The target is ribosome-binding factor A from the Patescibacteria group.

Target sequence: MSKRDQRLTEIIRELSAIFFSRQSNRQSLITVTAVESRERGGKAIILITVLPEDQEESALAFARRRLTDLRQYILENSRLGRVPFLKVMIDSGEKNRQKIDEIERKL

Starting nanobody, numbered sequentially along the chain: QVQLVESGGGLVQPGGRLRLSCAASGFDVGLNRMQWYRQSPGTERELVAAIPVIPADIDYGDSVKGRFTISRDNAKTTVYLEMNSLKPEDTATYYCSARIYGNQYWGRGTQVTVSS

Co-folded model of the target and the binder:
Amino acid sequence: MSKRDQRLTEIIRELSAIFFSRQSNRQSLITVTAVESRERGGKAIILITVLPEDQEESALAFARRRLTDLRQYILENSRLGRVPFLKVMIDSGEKNRQKIDEIERKL
Amino acid sequence: QVQLVESGGGLVQPGGRLRLSCAASGFDVGLNRMQWYRQSPGTERELVAAIPVIPADIDYGDSVKGRFTISRDNAKTTVYLEMNSLKPEDTATYYCSARIYGNQYWGRGTQVTVSS
Repeated sequence: MSKRDQRLTEIIRELSAIFFSRQSNRQSLITVTAVESRERGGKAIILITVLPEDQEESALAFARRRLTDLRQYILENSRLGRVPFLKVMIDSGEKNRQKIDEIERKL
Repeated sequence: QVQLVESGGGLVQPGGRLRLSCAASGFDVGLNRMQWYRQSPGTERELVAAIPVIPADIDYGDSVKGRFTISRDNAKTTVYLEMNSLKPEDTATYYCSARIYGNQYWGRGTQVTVSS
């Protein structure tokens, strides 16, 4: 991952974390754990965890509905000229590791 | 609703100092990039200083670097502009500003006049 991609993902991670900390309701806490760059910076995947876990589906749907506002927030509060397409996914460390293992296909 | 109210302007001699304040309400100053602009008659508004949300280099206009300092106090919901070594060229109306979800908000401005 390039130095530019590292800076891009760090800015998105920090501002997304702040954005979602303001959006937490009394039912769940959304934590941004990582941001992954794709398509040479054209897409960014925001990984989140949710507490309590039984609120994951609801919180993920909420976060997805807020992505347009999040893009605007990042533009307004950073020096980025453009913000990549944003997606949000649950950070299932084991699930993400398993998806990578499946792609690599161990024999 | 978003409100920004500037204060602390006045008349000062060259080489003097002033501290401008921007009282903000209707949003959290700690969660938004906050800006000071200035405008002299017959000119466009120009950025003086901007304080970021994320710890990073603060933006200053070239003509004020080393002389002006922007800061914020989140507990008081206030942004400051410390102005030192003032010059006649700093004479302007100073505006506090923030852009929030596509809408640009401005205070009414506070006049700073630097005159011998």

Every structure and every effect on binding described here is computed, and none has been measured.

The L31Q+Y101S change seems to hurt predicted binding. It trades a leucine in the binder's CDR1 and a tyrosine in its CDR3 for polar side chains. Neither this candidate nor the starting design settles into a trustworthy pose, so there are no contacts to explain the drop. The starting design remains the reference.

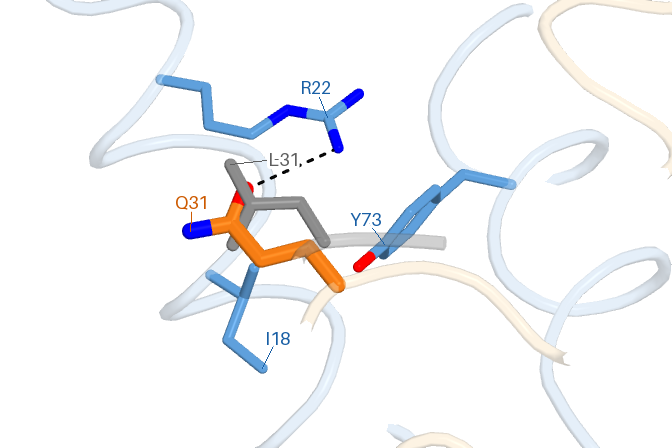
L31Q near target Ile18, Arg22 and Tyr73, with the old side chain in gray, the new one in orange and target residues in blue. Throughout, dashed lines are the polar contacts of just the one model drawn; the text goes by what most predictions agree on, which may be fewer bonds.

What happens to predicted binding with D28N+L31I+I100V+Y101W is that it goes down. These are fairly conservative substitutions: CDR1 loses a negative charge and gains a beta-branched residue, while CDR3 gets a smaller aliphatic side chain and a larger ring. The binder's placement is still uncertain, so I can't single out a cause, and none is kept.

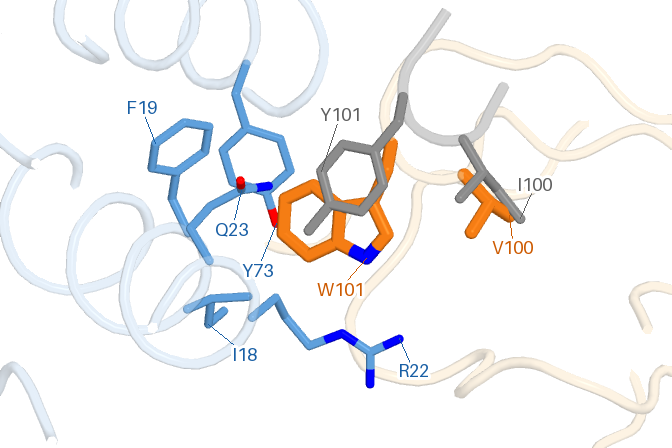
Y101W and I100V near target Ile18, Phe19, Arg22, Gln23 and Tyr73, with the old binder laid onto the new pose.

For L31A+D57G, the predicted outcome is a loss of affinity. Both substitutions strip away side-chain atoms, at binder position 31 in CDR1 and position 57 in CDR2. That leaves less material to form an interface, but without a dependable pose this is only a guess at the reason. The reference stands.

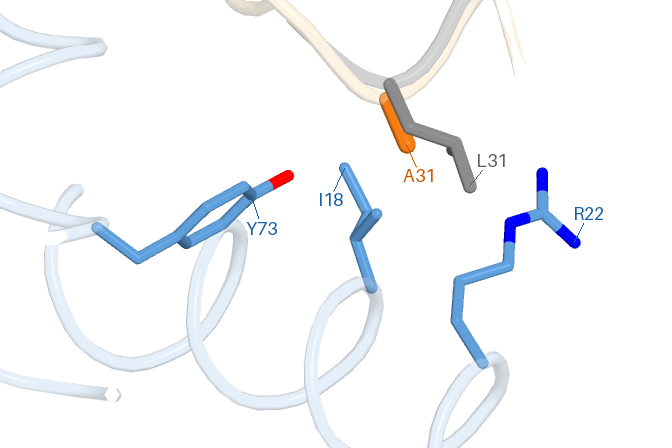
L31A beside target Ile18, Arg22 and Tyr73.

As for L31I+G102S, the binder is expected to end up binding worse. Isoleucine is about as greasy as leucine but branches closer to the backbone, and serine restricts a flexible glycine position in CDR3. Again the model offers no reliable contacts to interpret, and both substitutions are dropped.

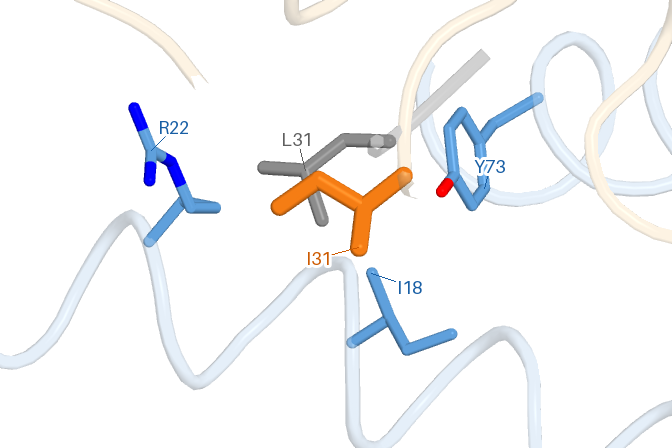
L31I with target Ile18, Arg22 and Tyr73.

If V53W+Y101R is tested, it should come out behind the reference. It puts a bulky ring into the binder's CDR2 and a positive charge into CDR3. The binding mode remains unresolved, so the result says little about either position, and the starting sequence stays in place.

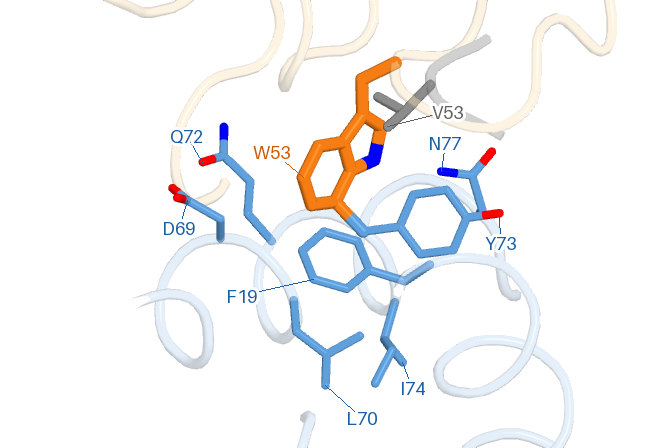
V53W among target residues including Phe19, Tyr73, Ile74 and Asn77, with the old binder laid onto the new pose.

Basically, L31M+P55R pushes predicted binding sharply upward. Where there was no credible pose, there is now a defined interface. Binder Met31 in CDR1 nestles against target Ile18, Arg22 and Tyr73, and its backbone hydrogen-bonds to Tyr73. Binder Arg55 in CDR2 makes no lasting contact with the target.

A flexible, unbranched methionine plausibly fits this helical surface in a way that leucine, isoleucine, alanine and the more polar glutamine may not. But removing a proline could also let CDR2 take a better shape, so neither substitution gets sole credit. This candidate becomes the reference.

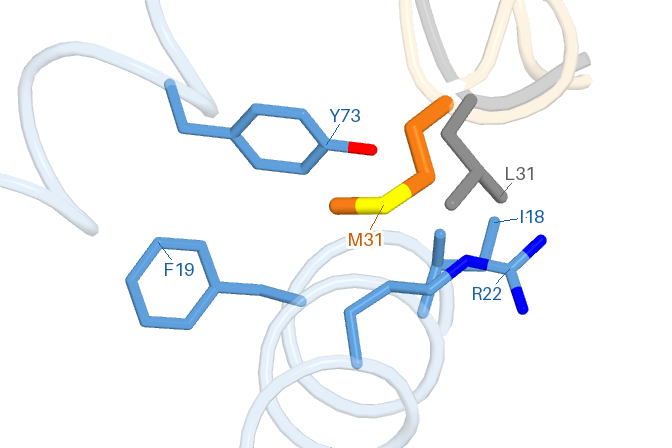
L31M alongside target Ile18, Phe19, Arg22 and Tyr73.

The V53A+I54L change seems to hurt in the model. In the binder's CDR2, Val53 lies against target Leu15 and Asn77, whereas Ala53 gives up Leu15 and adds a backbone hydrogen bond to Asn77. Binder Leu54 keeps target Glu14 and Leu15 but misses Ile11, which isoleucine reaches.

The neighbors rearrange too. Binder Arg33, Pro52 and Ile58 pick up contacts with target Glu76, Asn77 and Arg79 respectively, while binder Asp57 loses its backbone hydrogen bond to Arg79 and binder Asp59 its salt bridge there. The losses apparently outweigh the gains, and the reference is unchanged.

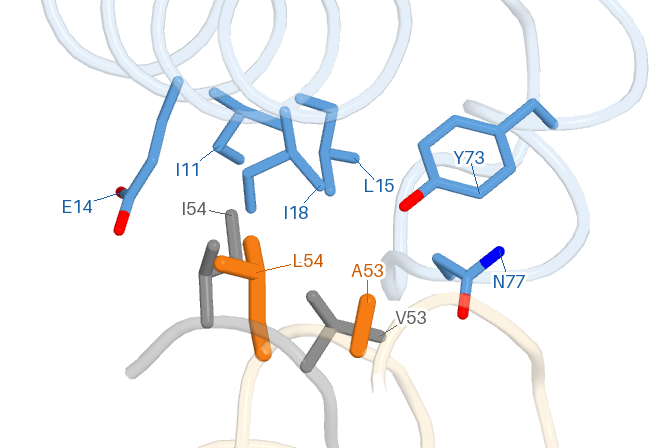
I54L and V53A facing target Ile11, Glu14, Leu15 and Asn77.

What happens with N32F+V53A+I54L+Y101L is that predicted binding goes up. Binder Asn32 only grazes target Asn77, while Phe32 rests against target Tyr73. In CDR3, Leu101 gives up the tyrosine's contact with target Phe19 and its hydrogen bond to Arg66, but gains Tyr73 and retains both Asp69 and the backbone hydrogen bond to Glu76. Binder Met31 shifts from target Ile18 to Phe19, and positions 53 and 54 behave as in the previous candidate.

Since V53A+I54L alone is unfavorable, the benefit appears to come from adding N32F+Y101L, though those two can't be separated. My reading is that surrounding target Tyr73 with nonpolar side chains is worth more than the lost hydrogen bond. All four substitutions enter the reference.

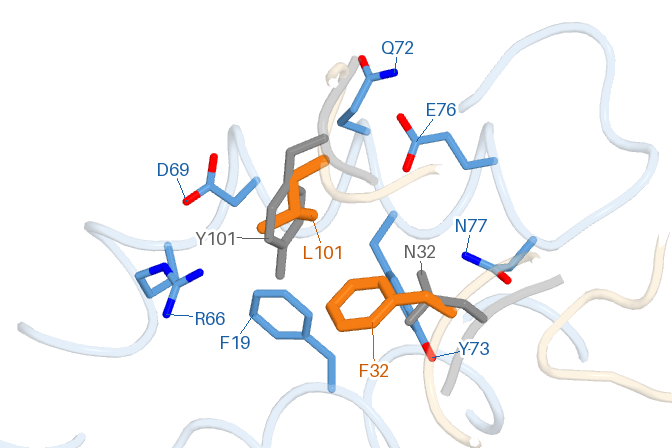
Y101L and N32F with target Phe19, Arg66, Asp69, Tyr73, Glu76 and Asn77.

For R33M+L54Y, the prediction is a large loss of affinity. Binder Met33 in CDR1 preserves the arginine's backbone hydrogen bond to target Asn77 and adds packing against Asn77 and Ser78. Binder Tyr54 reaches target Ile11 as well as Glu14 and Leu15, and binder Asp57 gains a salt bridge to target Arg7.

That sounds attractive, but binder Pro52 and Ala53 both lose hold of target Asn77, including the backbone hydrogen bond from Ala53. The new side chains may be displacing this part of CDR2, so extra contacts alone are a poor guide. Neither substitution is kept.

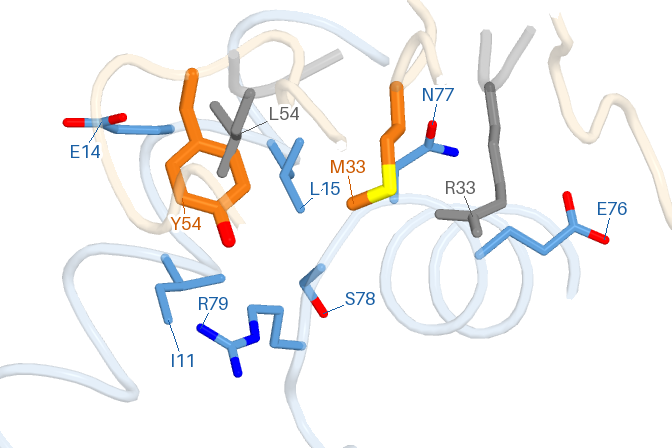
L54Y and R33M with target Ile11, Glu14, Leu15, Asn77 and Ser78.

As for D57M, the binder is predicted to end up binding better. Asp57 in CDR2 leans on target Arg79 and forms a salt bridge with it, while Met57 instead lies against target Ile11 and Ser78. Because this is a single substitution, the gain belongs to it. An exposed salt bridge often earns little once the cost of shedding water is paid, so a flexible nonpolar chain is probably the better deal here. Met57 joins the reference.

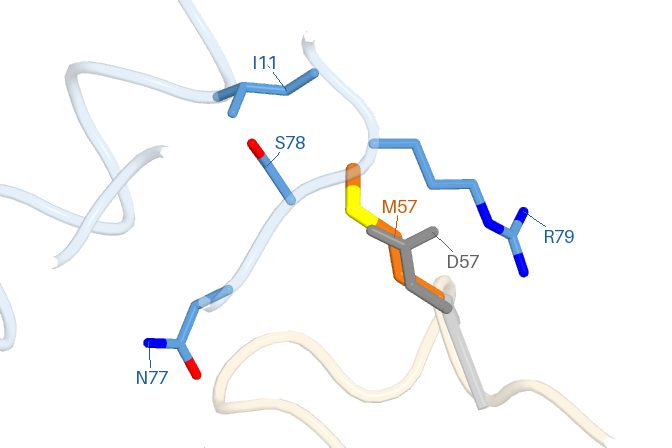
D57M near target Ile11, Asn77, Ser78 and Arg79.

If A53T+M57E is tested, it should come out far behind the reference. Binder Thr53 touches target Leu15 and hydrogen-bonds to Asn77, but lacks the alanine's backbone bond and close fit there. Binder Glu57 abandons target Ile11 and Ser78, and makes a backbone hydrogen bond to Arg79 without a salt bridge. Binder Pro52 also lets go of target Asn77, and binder Ile58 of Arg79. The result fits a dislike of acids at 57, though a disturbed fit around Asn77 could matter as much. The reference stays.

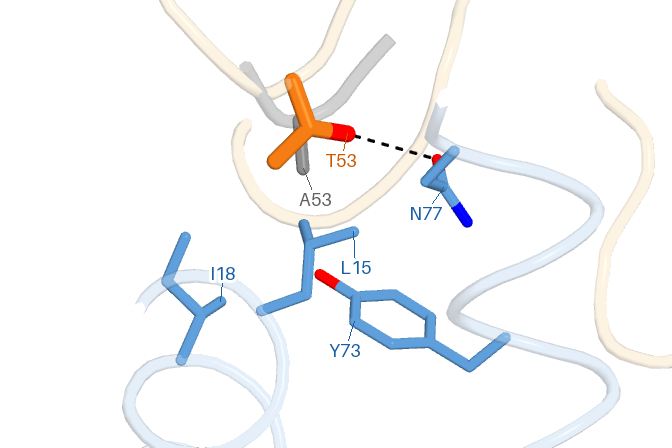
A53T beside target Leu15, Ile18, Tyr73 and Asn77.

Basically, P52T moves predicted binding nowhere. Like the proline, binder Thr52 in CDR2 sits against target Asn77, and it adds a hydrogen bond to that residue's backbone. Next door, binder Ala53 loses its packing with Asn77, so the two effects may cancel. Proline is retained, although it doesn't look essential.

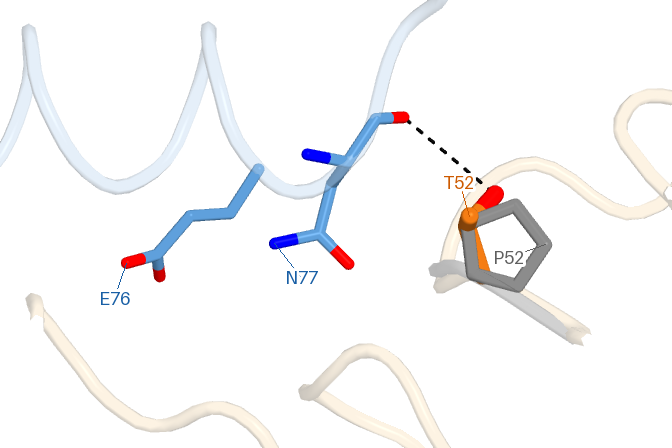
P52T next to target Glu76 and Asn77.

The Q104D change seems to hurt predicted binding badly. Binder Gln104 in CDR3 has no persistent contact with the target, yet with aspartate the complex no longer has a reliable pose. The contacts don't explain this. The added charge might alter the loop's shape or its electrostatics, but that is speculation, and glutamine stays.

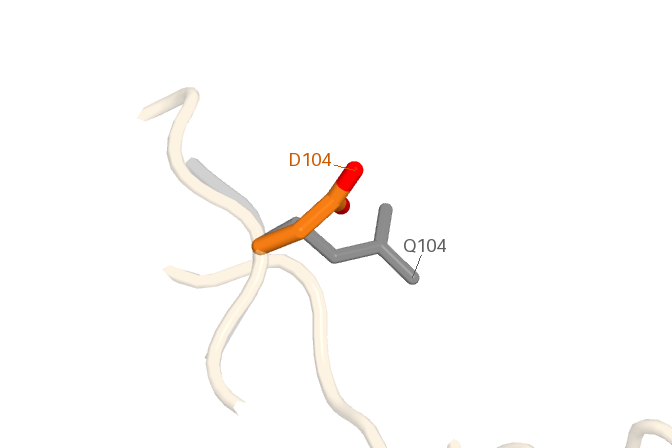
Q104D with the variant laid onto the earlier design's pose, where no target residue is close enough to be drawn.

What happens to computed binding with A56G is that it falls steeply. Binder Ala56 in CDR2 only brushes target Arg79, but the glycine variant can't be placed with any confidence. So slight a contact hardly accounts for the drop. Perhaps alanine helps hold the loop in shape and glycine leaves it too loose. The reference keeps Ala56.

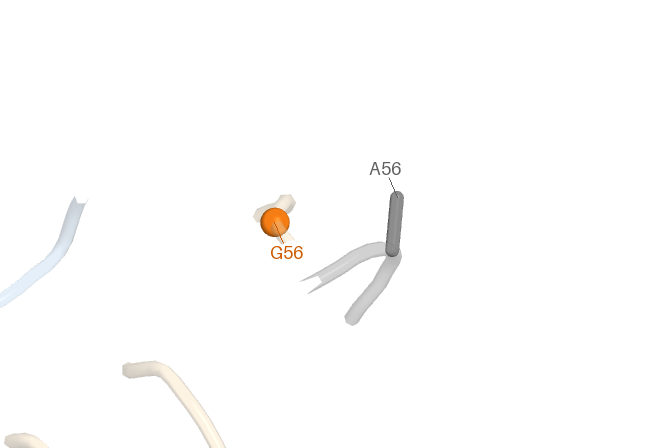
A56G with the variant laid onto the earlier design's pose and no target residue near enough to show.

For D28Y+F32Y+M57W+G102Y, the predicted outcome is lower affinity. In CDR1, binder Tyr28 stays against target Arg22 but replaces the aspartate's salt bridge with a hydrogen bond. Binder Tyr32 meets target Tyr73 much as phenylalanine does, and binder Met31 loses a contact with target Gln23.

Binder Trp57 keeps target Ile11 and swaps Ser78 for Arg79. In CDR3, Tyr102 preserves the backbone bond to target Glu76 while adding a hydrogen bond to Asp69 and packing against Gln72. The lost salt bridge is one suspect and the extra bulk another, but four simultaneous substitutions leave the cause open. None goes forward.

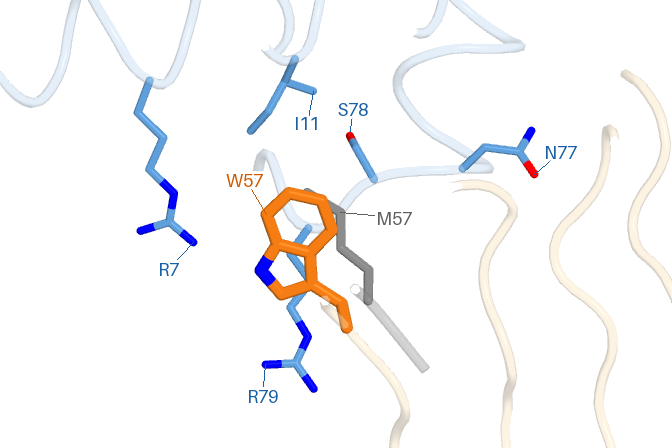
M57W among target Arg7, Ile11, Asn77, Ser78 and Arg79.

As for G30N+A56Y+R99P+I100K, the binder is expected to end up binding much worse. Three of these stay marginal: binder position 30 skims target Arg22 and position 100 skims Glu76 both before and after, while Tyr56 trades a faint touch on target Arg79 for equally faint ones on Ile11 and Glu14.

Binder Pro99 in CDR3 still meets target Glu76 but can't make the arginine's salt bridge, and it constrains the backbone. Binder Pro52 and Ala53 also come away from target Asn77. Either loss could contribute, and the reference is left as it is.

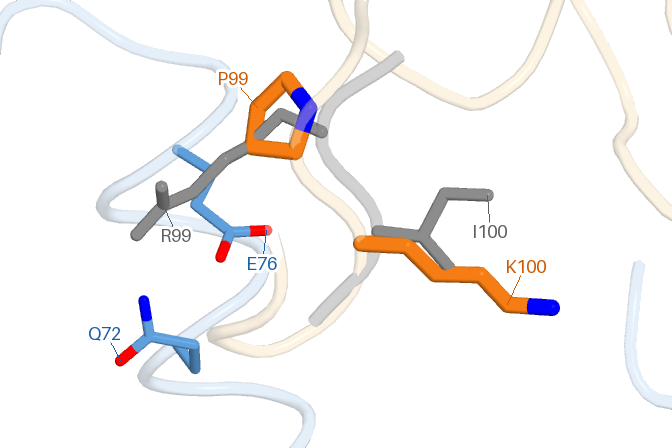
R99P and I100K near target Gln72 and Glu76.

If P52I+I58T is tested, it should come out ahead of the reference. Binder Ile52 covers target Ser78 as well as the Asn77 that proline touches, and binder Thr58 keeps the isoleucine's backbone hydrogen bond to target Arg79.

The rest of CDR2 adjusts around them. Binder Leu54 gains target Ile11 and Ser78 as Met57 releases them, and binder Arg55 now forms a salt bridge with target Glu14. A better-seated loop is the likely explanation, though I can't divide the credit between the substitutions. Both are kept.

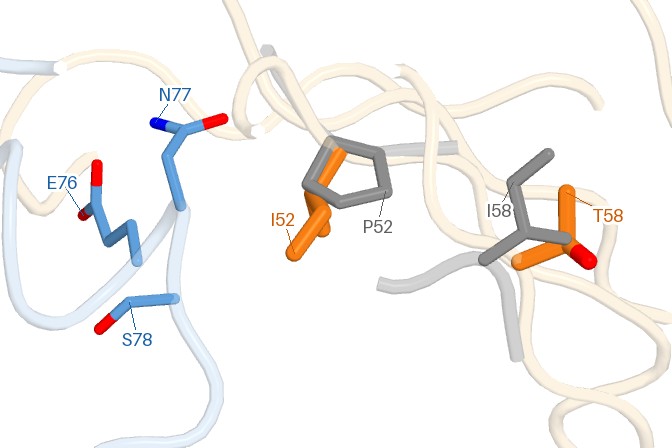
P52I and I58T with target Glu76, Asn77 and Ser78.

That candidate is the best overall, with a confident modelled interface and far better predicted binding than the start. It carries L31M+N32F+P52I+V53A+I54L+P55R+D57M+I58T+Y101L.

Final sequence: QVQLVESGGGLVQPGGRLRLSCAASGFDVGMFRMQWYRQSPGTERELVAAIIALRAMTDYGDSVKGRFTISRDNAKTTVYLEMNSLKPEDTATYYCSARILGNQYWGRGTQVTVSS

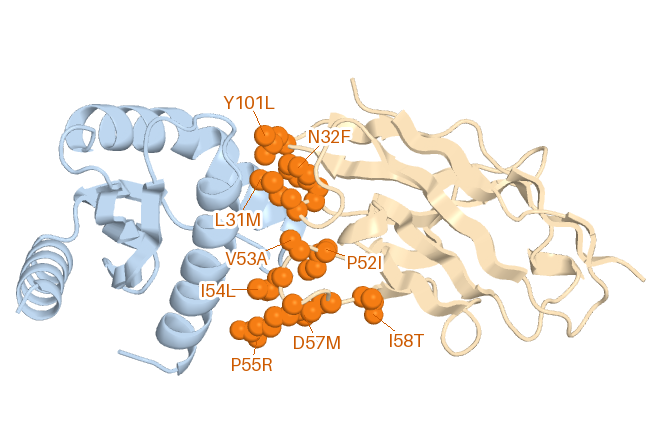
The whole final complex, with the target in pale blue, the binder in pale orange and side chains that differ from the start as orange spheres.

For this target, the predictions favor nonpolar side chains around its Tyr73: methionine at binder position 31, which also reaches target Phe19 and Arg22, phenylalanine at 32 and leucine at 101. In CDR2 they favor Ile52 and a small Ala53 against target Asn77, and Leu54 across target Ile11, Glu14, Leu15 and Ser78. At binder position 57, which ends up against target Arg79, they prefer methionine to an acid.

Complementary charges accompany this packing, with binder Asp28, Arg55 and Arg99 paired to target Arg22, Glu14 and Glu76 respectively. Backbone hydrogen bonds tie binder residue 31 to target Tyr73, 33 and 53 to Asn77, 58 to Arg79, and 101 and 102 to Glu76. Most of these positions are only changed in combination or not at all, so their individual worth is uncertain.

The predictions disfavor combinations that loosen CDR2 from target Asn77, give up the salt bridges at binder positions 28 or 99, or add bulky rings to CDR2. They also warn against glycine at binder position 56 and aspartate at 104, where residues with little or no target contact still appear to matter greatly.